# Side-chain changes at a nanobody interface with a helix-turn-helix domain protein

The starting design was a nanobody (VHH) modelled against a helix-turn-helix domain protein from Cyanophyceae, of which the target sequence may be a single domain. All structures and binding outcomes described here came from computation, not from experiment.

Target sequence: MTSKHQISRSNENIFADLGFSAEEAEVLRIRADLMLSLRHLIEVHHWSIGQAAQQFKTSESQIGDLINGEIEQFSIERLVSMLTNAGMKVRVEVLPTDT

Starting nanobody sequence: QVQLQESGGGLVQPGGSLRLSCAASGYIEDFISLNWVRQAPGEGREWVSGITASGGTTYYADSVKGRFTIARDNVKNTLYLLMDSLKSDDTAVYYCARLRLDVRRPYLHAYWGQGTQVTVSS

Backbone model:
Amino acid sequence: MTSKHQISRSNENIFADLGFSAEEAEVLRIRADLMLSLRHLIEVHHWSIGQAAQQFKTSESQIGDLINGEIEQFSIERLVSMLTNAGMKVRVEVLPTDT
Amino acid sequence: QVQLQESGGGLVQPGGSLRLSCAASGYIEDFISLNWVRQAPGEGREWVSGITASGGTTYYADSVKGRFTIARDNVKNTLYLLMDSLKSDDTAVYYCARLRLDVRRPYLHAYWGQGTQVTVSS
């Protein structure tokens, strides 16, 4: 039995569904995925804002932005840095499309 | 499940103004952002504006910046889009969309309203 929890979410790129251009939607998707990974680390370790700032080597203000989903406050480069500071590795895979 | 209902659309002359509303009812969960998206006849969806859940930070597409204002009322669970200096190019069905995180799986997903028609006569 396959998962039945396909509730109104996009299967590929929610930002494309919201009407962003293909280029913008891909960049936003990557940022969102990295931000969700950082939020997941905070949640599973039960870190306070201060502890998360220490682990990611960033300010408490940026942790607040992360938690609030302020996607425009983060570059992909910054998000990768935060993940690696917390002991994670980031793998990038490039796939062809027929667009 | 949260239900979203847009209202406030109508027929307006170029240069006119409208205020769209999007009321949320039903099961209300945490969300990341609230958004307005429009779709003109025969075209794809175009993101218009967004506002974040807790910070109140607002974002606008270049095509509407300076003319549209997004706002929300947390007491009424209502999202607004104040549209000024309307042009014929603004003619579309306007949808609100609530972007949220699935707590059981780290996915983003959106809930959509039914849409409200805005027609700018020209």
């Amino acid at each position: 039995m396959t998962s039945k929890h396909q509730i109104s979410r996009s299967n590929e790129n929610i930002f494309a569904d919201l009407g962003f251009s293909a280029e913008e939607a891909e960049v936003l998707r990557i940022r969102a995925d990295l931000m969700l990974s950082l939020r997941h680390l905070i949640e599973v370790h039960h870190w306070s804002i201060g502890q998360a700032a220490q682990q990611f080597k960033t300010s408490e203000s940026q942790i607040g932005d992360l938690i609030n989903g302020e996607i425009e406050q983060f570059s992909i480069e910054r998000l990768v840095s935060m993940l690696t500071n917390a002991g994670m590795k980031v793998r990038v895979e490039v796939l062809p499309t027929d667009t | 499940q949260v239900q979203l209902q847009e209202s406030g659309g109508g027929l307006v002359q170029p240069g006119g103004s409208l205020r769209l509303s999007c009321a949320a009812s039903g099961y209300i969960e945490d969300f990341i952002s609230l958004n307005w998206v429009r779709q003109a006849p025969g075209e794809g969806r175009e993101w218009v504006s967004g506002i974040t859940a807790s910070g109140g930070t607002t974002y606008y597409a270049d095509s509407v910046k300076g003319r549209f204002t997004i706002a929300r009322d947390n007491v009424k669970n209502t999202l607004y889009l104040l549209m000024d200096s309307l042009k014929s190019d603004d003619t579309a069905v306007y949808y609100c969309a609530r972007l949220r995180l699935d707590v059981r799986r780290p996915y983003l997903h959106a809930y959509w309203g039914q849409g409200t028609q805005v027609t700018v006569s020209s």

Residues are numbered sequentially along each chain, not by an antibody scheme.

The nanobody met the target with its framework as well as its CDR loops. In the framework, V37, R45, W47 and W112 gathered around target residues D17 to F20, and W47 formed backbone hydrogen bonds with target L18 and G19. CDR3 residues L99, L101, L108 and A110 covered a hydrophobic surface made by target I14, F15 and L36.

CDR2 faced a more polar stretch, where its T52 and T57 hydrogen-bonded to target E70, S54 lay against target N68, and Y59 rested on target E72. Nearby, I32 of CDR1 touched target G69.

## CDR2 and the target loop around E70

The first candidate combined the CDR2 mutations T52R and S54Y, and it ranked worse than the starting design. The two small hydroxyl side chains had met target E70 and N68, respectively. The variant could not be placed reliably on the target, so its contacts were unknown. Crowding by the larger residues was a possible cause, but neither mutation could be singled out.

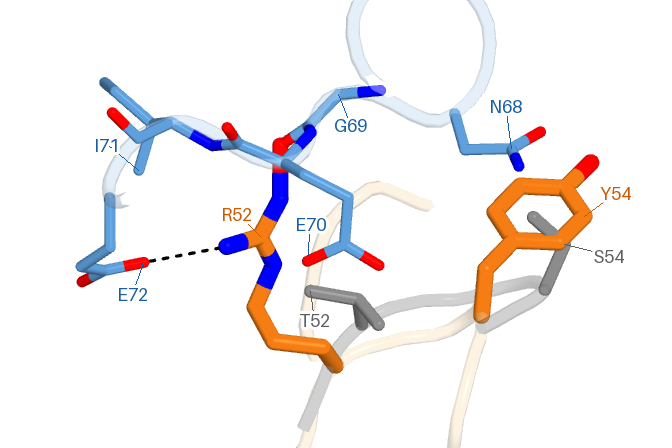
Binder mutations T52R and S54Y are shown near target N68 to E72, with old side chains in gray, new ones in orange and target residues in blue. Only one of the repeated predictions is pictured each time, with dashes for its possible hydrogen bonds; the description keeps to bonds found in a majority of the models.

Pairing T52L with Y59H in CDR2 gave a poorer predicted binder than the start. Leucine lacks the hydroxyl that T52 offered to target E70, and histidine has a smaller ring than the tyrosine that lay on target E72. Either difference may have mattered, although no dependable model of the complex was available to separate them.

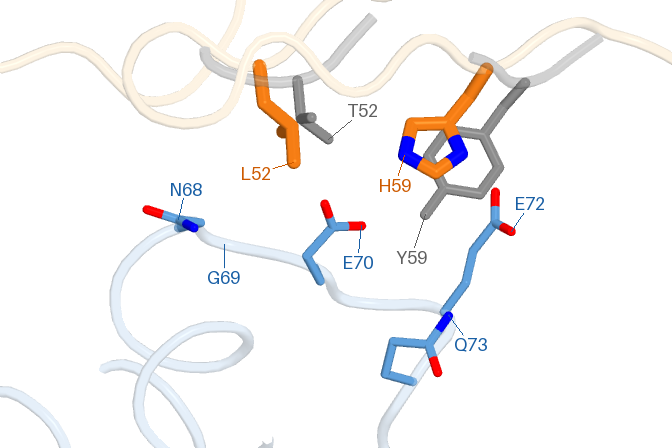
Binder mutations T52L and Y59H are shown with target N68, E70, E72 and Q73.

T57Y in CDR2 and L99Q in CDR3 together ranked far worse than the start. The mutations replaced a hydrogen-bond partner of target E70 and put a polar amide where leucine had touched target I14. Glutamine would be expected to suit that nonpolar surface poorly, but the variant's binding geometry remained uncertain.

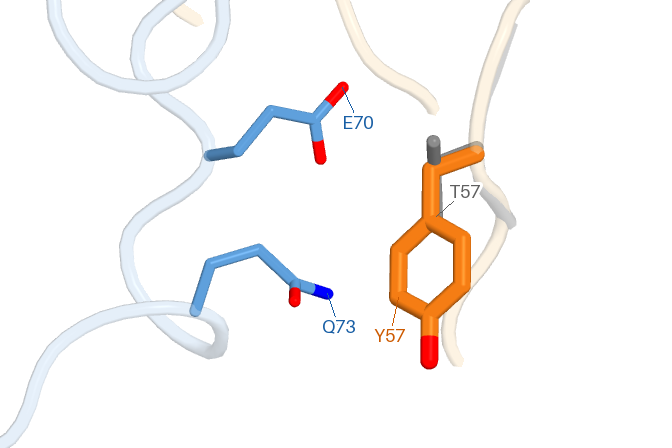
Binder mutation T57Y is shown near target E70 and Q73, with the variant laid onto the earlier design's pose.

T57Y was next combined with P106R in CDR3, a pair predicted to be advantageous. Where threonine had hydrogen-bonded to target E70, tyrosine lay against E70 and Q73 and hydrogen-bonded to Q73. Proline had only grazed target L36, whereas the longer arginine reached target H40. The nanobody also shifted, and its L99 gained contact with target L18.

The gain could not be divided between the mutations, but the contrast with the previous candidate suggested that L99Q had been the liability there. T57Y and P106R were carried forward as the running best.

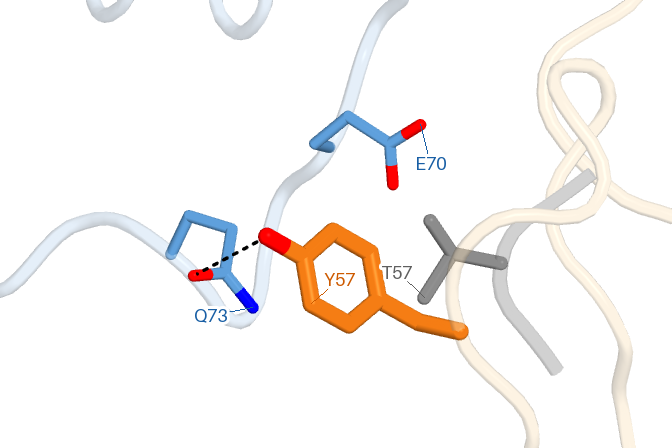
Binder mutation T57Y is shown beside target E70 and Q73.

## CDR2 and the CDR3 contacts along the target helices

A candidate bearing T52N and L101N ranked about level with the running best and was not retained. Asparagine at binder position 52 kept both the hydrogen bond and the packing with target E70, as a compact polar residue might. At position 101, it only brushed target L36 and R39, against which leucine had packed. Binder S54 also lost a hydrogen bond that it made to target E70 in the running best, without an evident net cost.

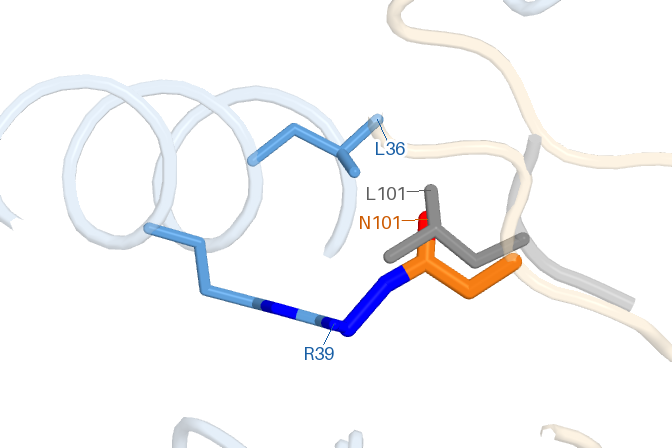
Binder mutation L101N is shown with target L36 and R39.

Y57R with R106L was predicted to be tolerated, leaving the running best unchanged. R57 gave up the tyrosine's hydrogen bond to target Q73 but stayed against E70 and Q73, and its positive charge formed salt bridges with target D65 and E70. L106 touched target L36 as well as H40, and binder V103 met target R39. These added contacts did not translate into a better rank.

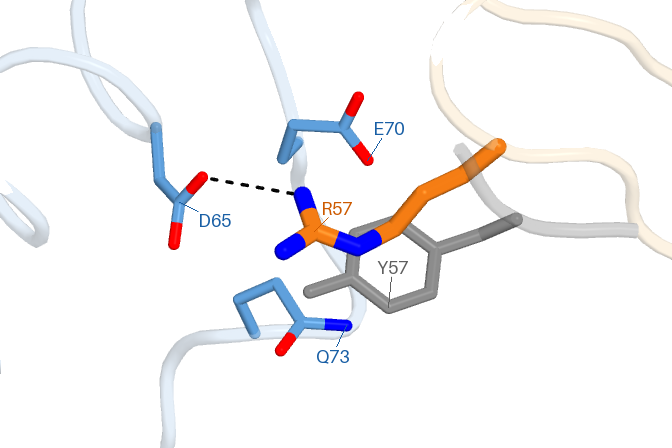
Binder mutation Y57R is shown with target D65, E70 and Q73.

The combination of Y57N and L101K was a predicted loss. N57 hydrogen-bonded to target E70 but lacked the ring's packing and its bond to Q73. K101 lost the leucine's contact with target L36 and brought a positive charge close to target R39. Charge repulsion was a plausible contributor, alongside the reduced packing in CDR2.

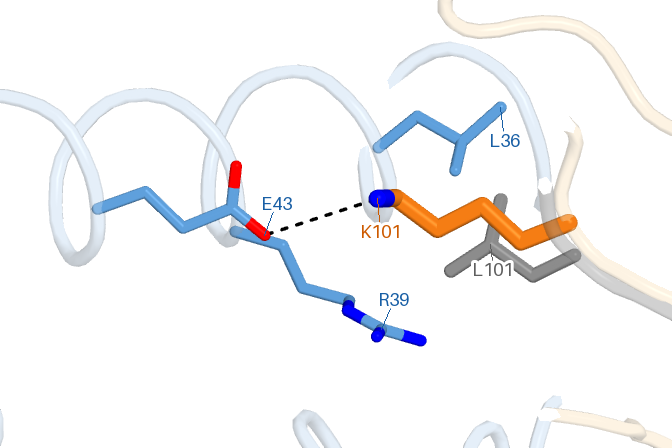
Binder mutation L101K is shown with target L36, R39 and E43.

Y57K together with L108N was predicted to be severely damaging. Lysine kept contact with target E70 but not Q73. L108 had sat against target I14 and F15, whereas asparagine made only glancing contacts in that area. Binder W47 also lost its backbone hydrogen bond to target G19, and L99 came away from target L18.

New contacts from binder V103 to target R39 and H40, and a salt bridge from binder R104 to target E43, did not compensate. The pattern suggested a disturbed hydrophobic core, although the share due to L108N was not isolated.

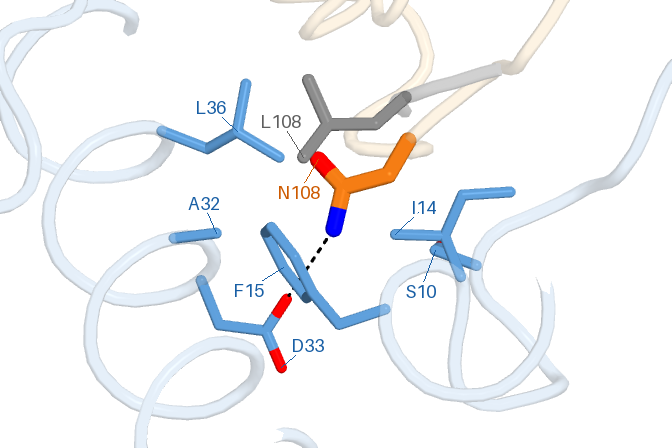
Binder mutation L108N is shown among target I14, F15, A32, D33 and L36.

The candidate with T52K and Y107M ranked worse than the running best. K52 formed a salt bridge with target E72 in place of the threonine's contacts with E70, and binder Y57 no longer packed against target E70 and Q73. In CDR3, methionine lay on target R9 as tyrosine had. The contact changes thus pointed more toward position 52, where a long side chain may have unsettled CDR2.

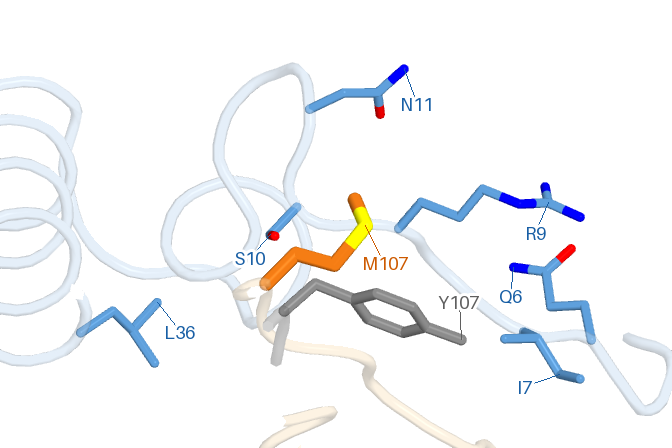
Binder mutation Y107M is shown with target I7, R9, S10 and L36.

## The base of CDR3 and the CDR1 and CDR2 edge

The single CDR3 mutation A110Y produced a large predicted loss. In the running best, alanine made only light contact with target I14 and L18. Tyrosine packed against target S8, I14, D17 and L18 and formed a backbone hydrogen bond with S8, but binder L99 and W112 both lost their contact with L18. The ring appeared to win its own contacts by displacing its neighbours, implying that this position favored a small residue.

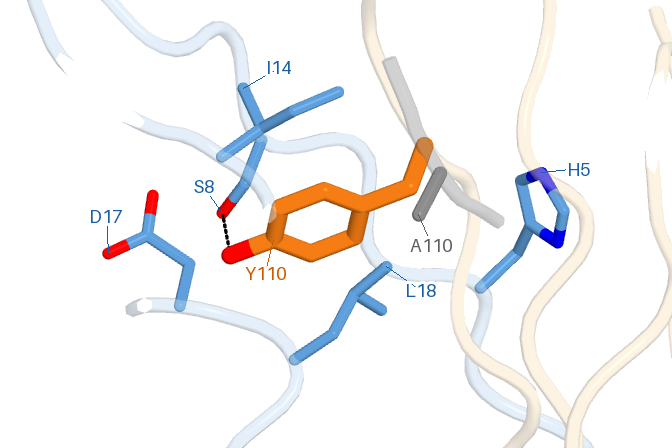
Binder mutation A110Y is shown with target S8, I14, D17 and L18.

I32L in CDR1, combined with Y57W, was predicted to be harmful. Isoleucine had packed against target G69, while the differently branched leucine only skimmed R39, N68 and G69. Tryptophan still covered target E70 and Q73, with its hydrogen bond going to E70 instead of Q73, and binder S54 gained contact with target N68. Either the looser CDR1 fit or the bulkier ring could have been responsible.

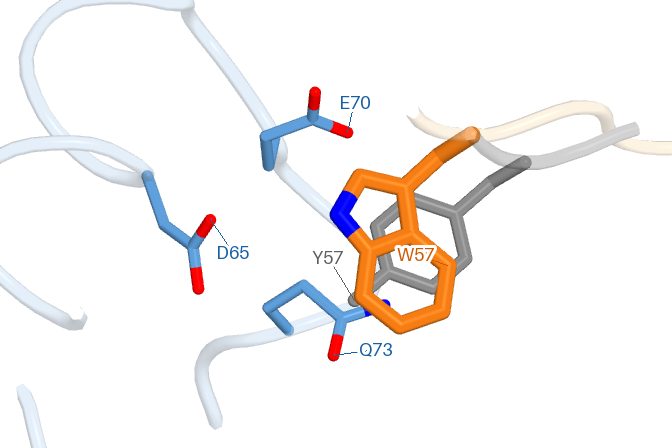
Binder mutation Y57W is shown with target D65, E70 and Q73.

When A110Y was paired with the adjacent Y111H, the candidate ranked far worse than the running best. Y111 had made no consistent contact with the target, A110 had lain lightly on target I14 and L18, and the variant yielded no trustworthy placement. Since A110Y alone had caused a large predicted loss, the result said little about histidine at position 111.

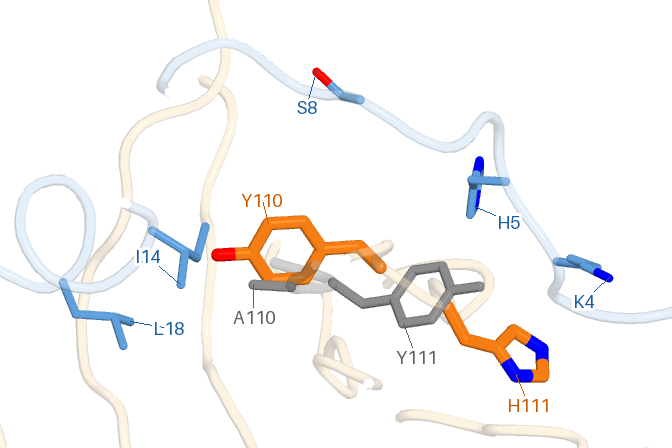
Binder mutations A110Y and Y111H are shown near target H5, S8, I14 and L18.

## CDR3 and the target helix around L36

L101Y and Y107L together were predicted to be harmless but brought no gain. Y101 kept the leucine's contacts with target L36 and R39 and extended to G69. L107 gave up the tyrosine's contact with target R9 and scarcely reached L36, while binder L99 lost a contact with target F15. Position 101 apparently had room for a ring, though gains and losses may have cancelled.

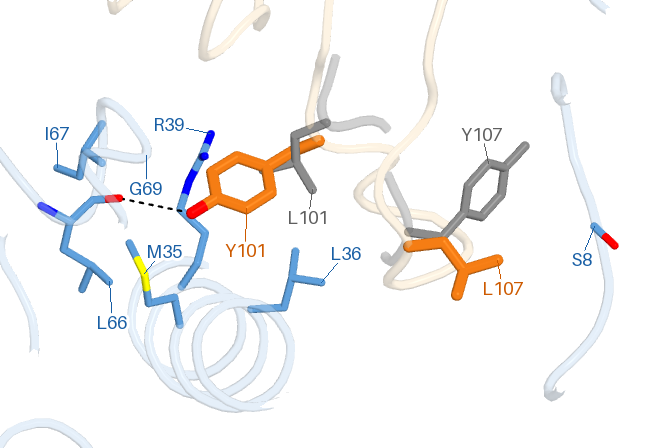
Binder mutations L101Y and Y107L are shown with target M35, L36, R39 and G69.

L101M alone gave a better predicted binder. Methionine preserved the contacts with target L36 and R39 and added A32 and M35. Around it, binder V103 met target R39, R106 hydrogen-bonded to target S37, and L108 reached target A32. The flexible, unbranched side chain probably followed the nonpolar helix surface more closely than leucine could. L101M joined T57Y and P106R in the running best.

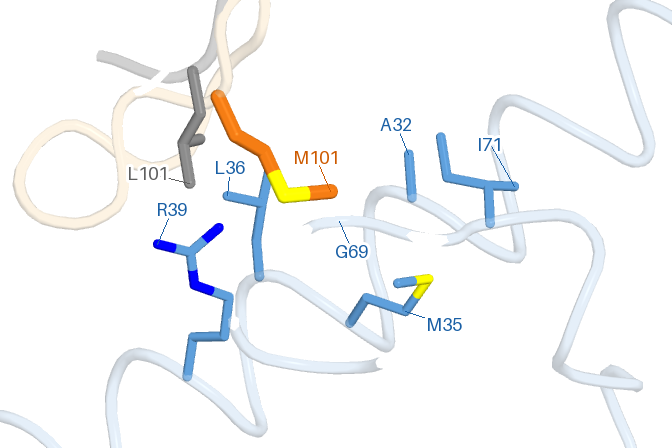
Binder mutation L101M is shown with target A32, M35, L36, R39 and I71.

## The acidic patch at D65 and E70, and the CDR3 surface

The CDR2 pair G55R and Y57R was predicted to be helpful. Glycine had made no lasting target contact, whereas R55 formed a salt bridge with target D65, packed against E70 and made a backbone hydrogen bond to it. R57 traded the tyrosine's hydrogen bond to target Q73 for salt bridges with D65 and E70, while still lying against Q73. Binder S54 switched its hydrogen bond from target E70 to N68.

Positive side chains were a natural match for this acidic patch. Y57R had made little difference when paired with R106L, which hinted that R55 mattered more, but G55R was never tested alone. Both arginines entered the running best.

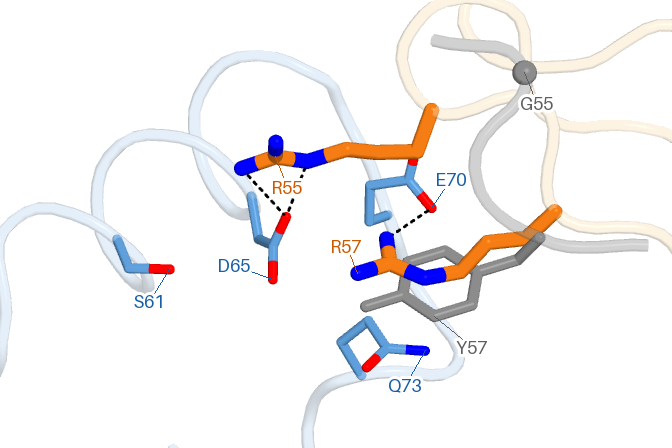
Binder mutations G55R and Y57R are shown with target S61, D65, E70 and Q73.

S54R with R55K ranked about the same as this running best and was not kept. R54 stayed against target N68 without the serine's hydrogen bond. K55 retained the salt bridge to target D65 and the packing on E70, though not the backbone hydrogen bond. Elsewhere, binder R57 gained packing on target E70, and Y107 lost a hydrogen bond to target R9. Either basic residue therefore seemed able to serve at position 55.

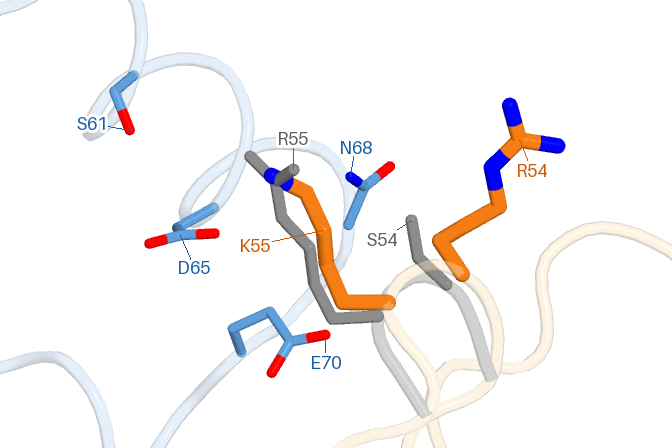
Binder mutations S54R and R55K are shown with target S61, D65, N68 and E70.

R104Y in CDR3 was predicted to be neutral, and the running best stood. Arginine had made only marginal contact with target E43, and tyrosine found no stable partner. This fitted a position at the rim of the interface, where the side chain contributed little.

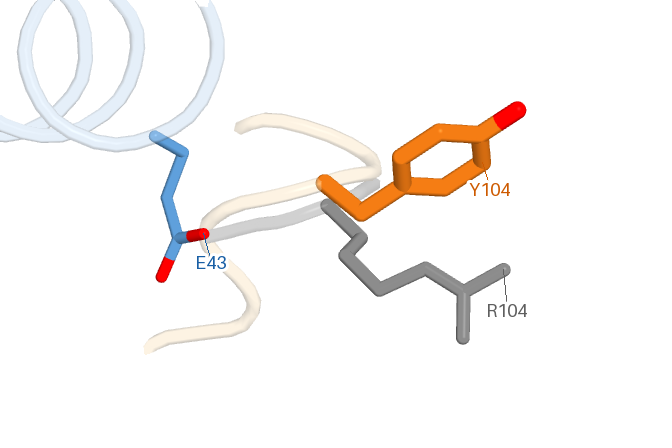
Binder mutation R104Y is shown near target E43.

The pair R57S and L108T was predicted to be tolerated, without displacing the running best. Serine lost the arginine's salt bridges to target D65 and E70 and its contact with Q73. Threonine kept contact with target I14 but not with F15, A32 or L36. Binder Y59 and Y107 also lost hydrogen bonds to target Q73 and R9, respectively, and Y111 left target I7.

The contacts did not explain why so much could be lost at so little predicted cost. The result did indicate that neither R57 nor L108 was indispensable in this background.

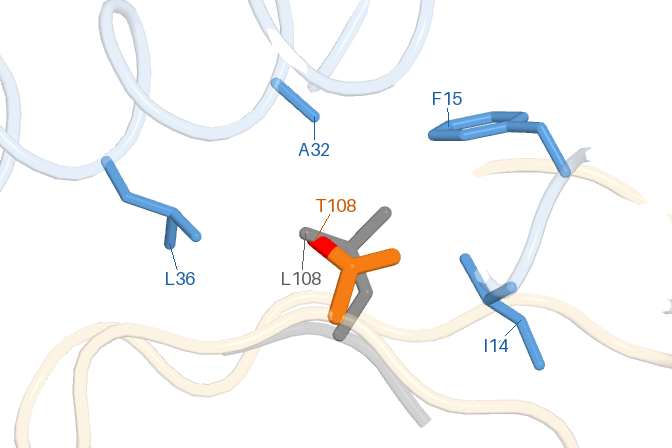
Binder mutation L108T is shown with target I14, F15, A32 and L36.

T52S in CDR2 left the ranking essentially unchanged and was not carried forward. Serine kept the hydrogen bond to target E70 but lost the threonine's packing there, and binder Y107 lost its hydrogen bond to target R9. The threonine's methyl group thus appeared to add little.

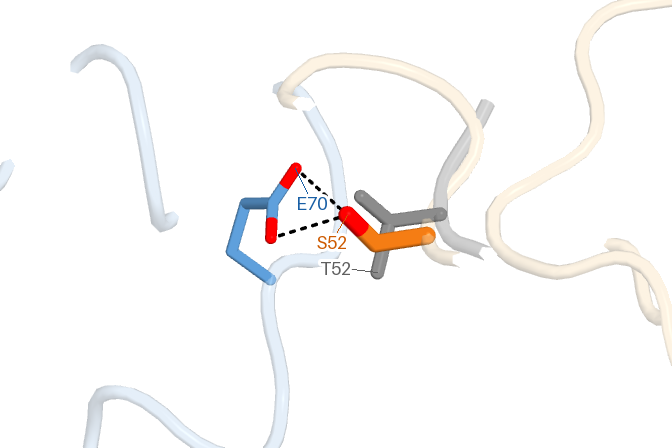
Binder mutation T52S is shown beside target E70.

## The whole interface

The best design overall carried G55R, T57R, L101M and P106R, with position 57 having passed through tyrosine. It ranked far better than the starting design, and its interface was predicted with confidence.

Final nanobody sequence: QVQLQESGGGLVQPGGSLRLSCAASGYIEDFISLNWVRQAPGEGREWVSGITASRGRTYYADSVKGRFTIARDNVKNTLYLLMDSLKSDDTAVYYCARLRMDVRRRYLHAYWGQGTQVTVSS

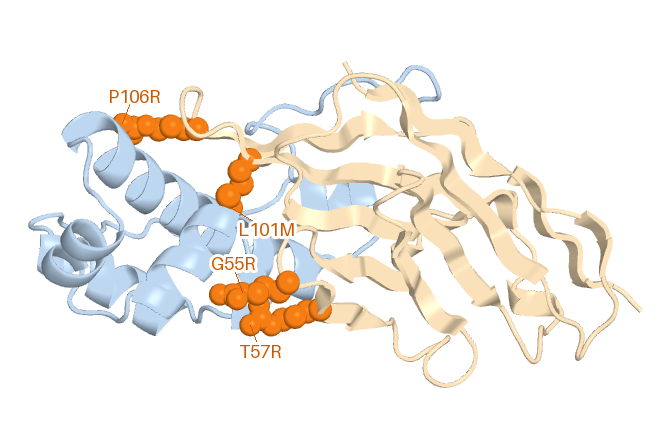
The final complex is shown with the target in pale blue, the binder in pale orange and the side chains that differ from the start as orange spheres.

The predictions favored a binder that covered the target's hydrophobic surface without crowding it. Binder V37, L99 and W112 surrounded target L18, W47 bonded to the adjoining backbone, and L99, L108 and A110 met target I14. The framework residues were never varied, so their importance was inferred from contacts alone. The clearest preferences, each isolated by a single mutation, were for flexible methionine over leucine at binder position 101, against target A32, M35 and L36, and for small alanine over tyrosine at position 110.

On the polar side, the predictions favored positive charge facing target D65 and E70, with arginine or lysine at binder position 55. Arginine fitted at position 57, although serine was tolerated in a candidate that retained R55. Position 52 did best with a compact hydrogen-bonding partner for target E70, whether threonine, serine or asparagine. Position 106 accepted arginine or leucine against target H40.

The predictions argued most directly against bulk at binder position 110. With less certainty, because the evidence came from paired mutations, they also disfavored long or nonpolar residues at 52, glutamine at 99, asparagine at 108, and a positive charge at 101 beside target R39.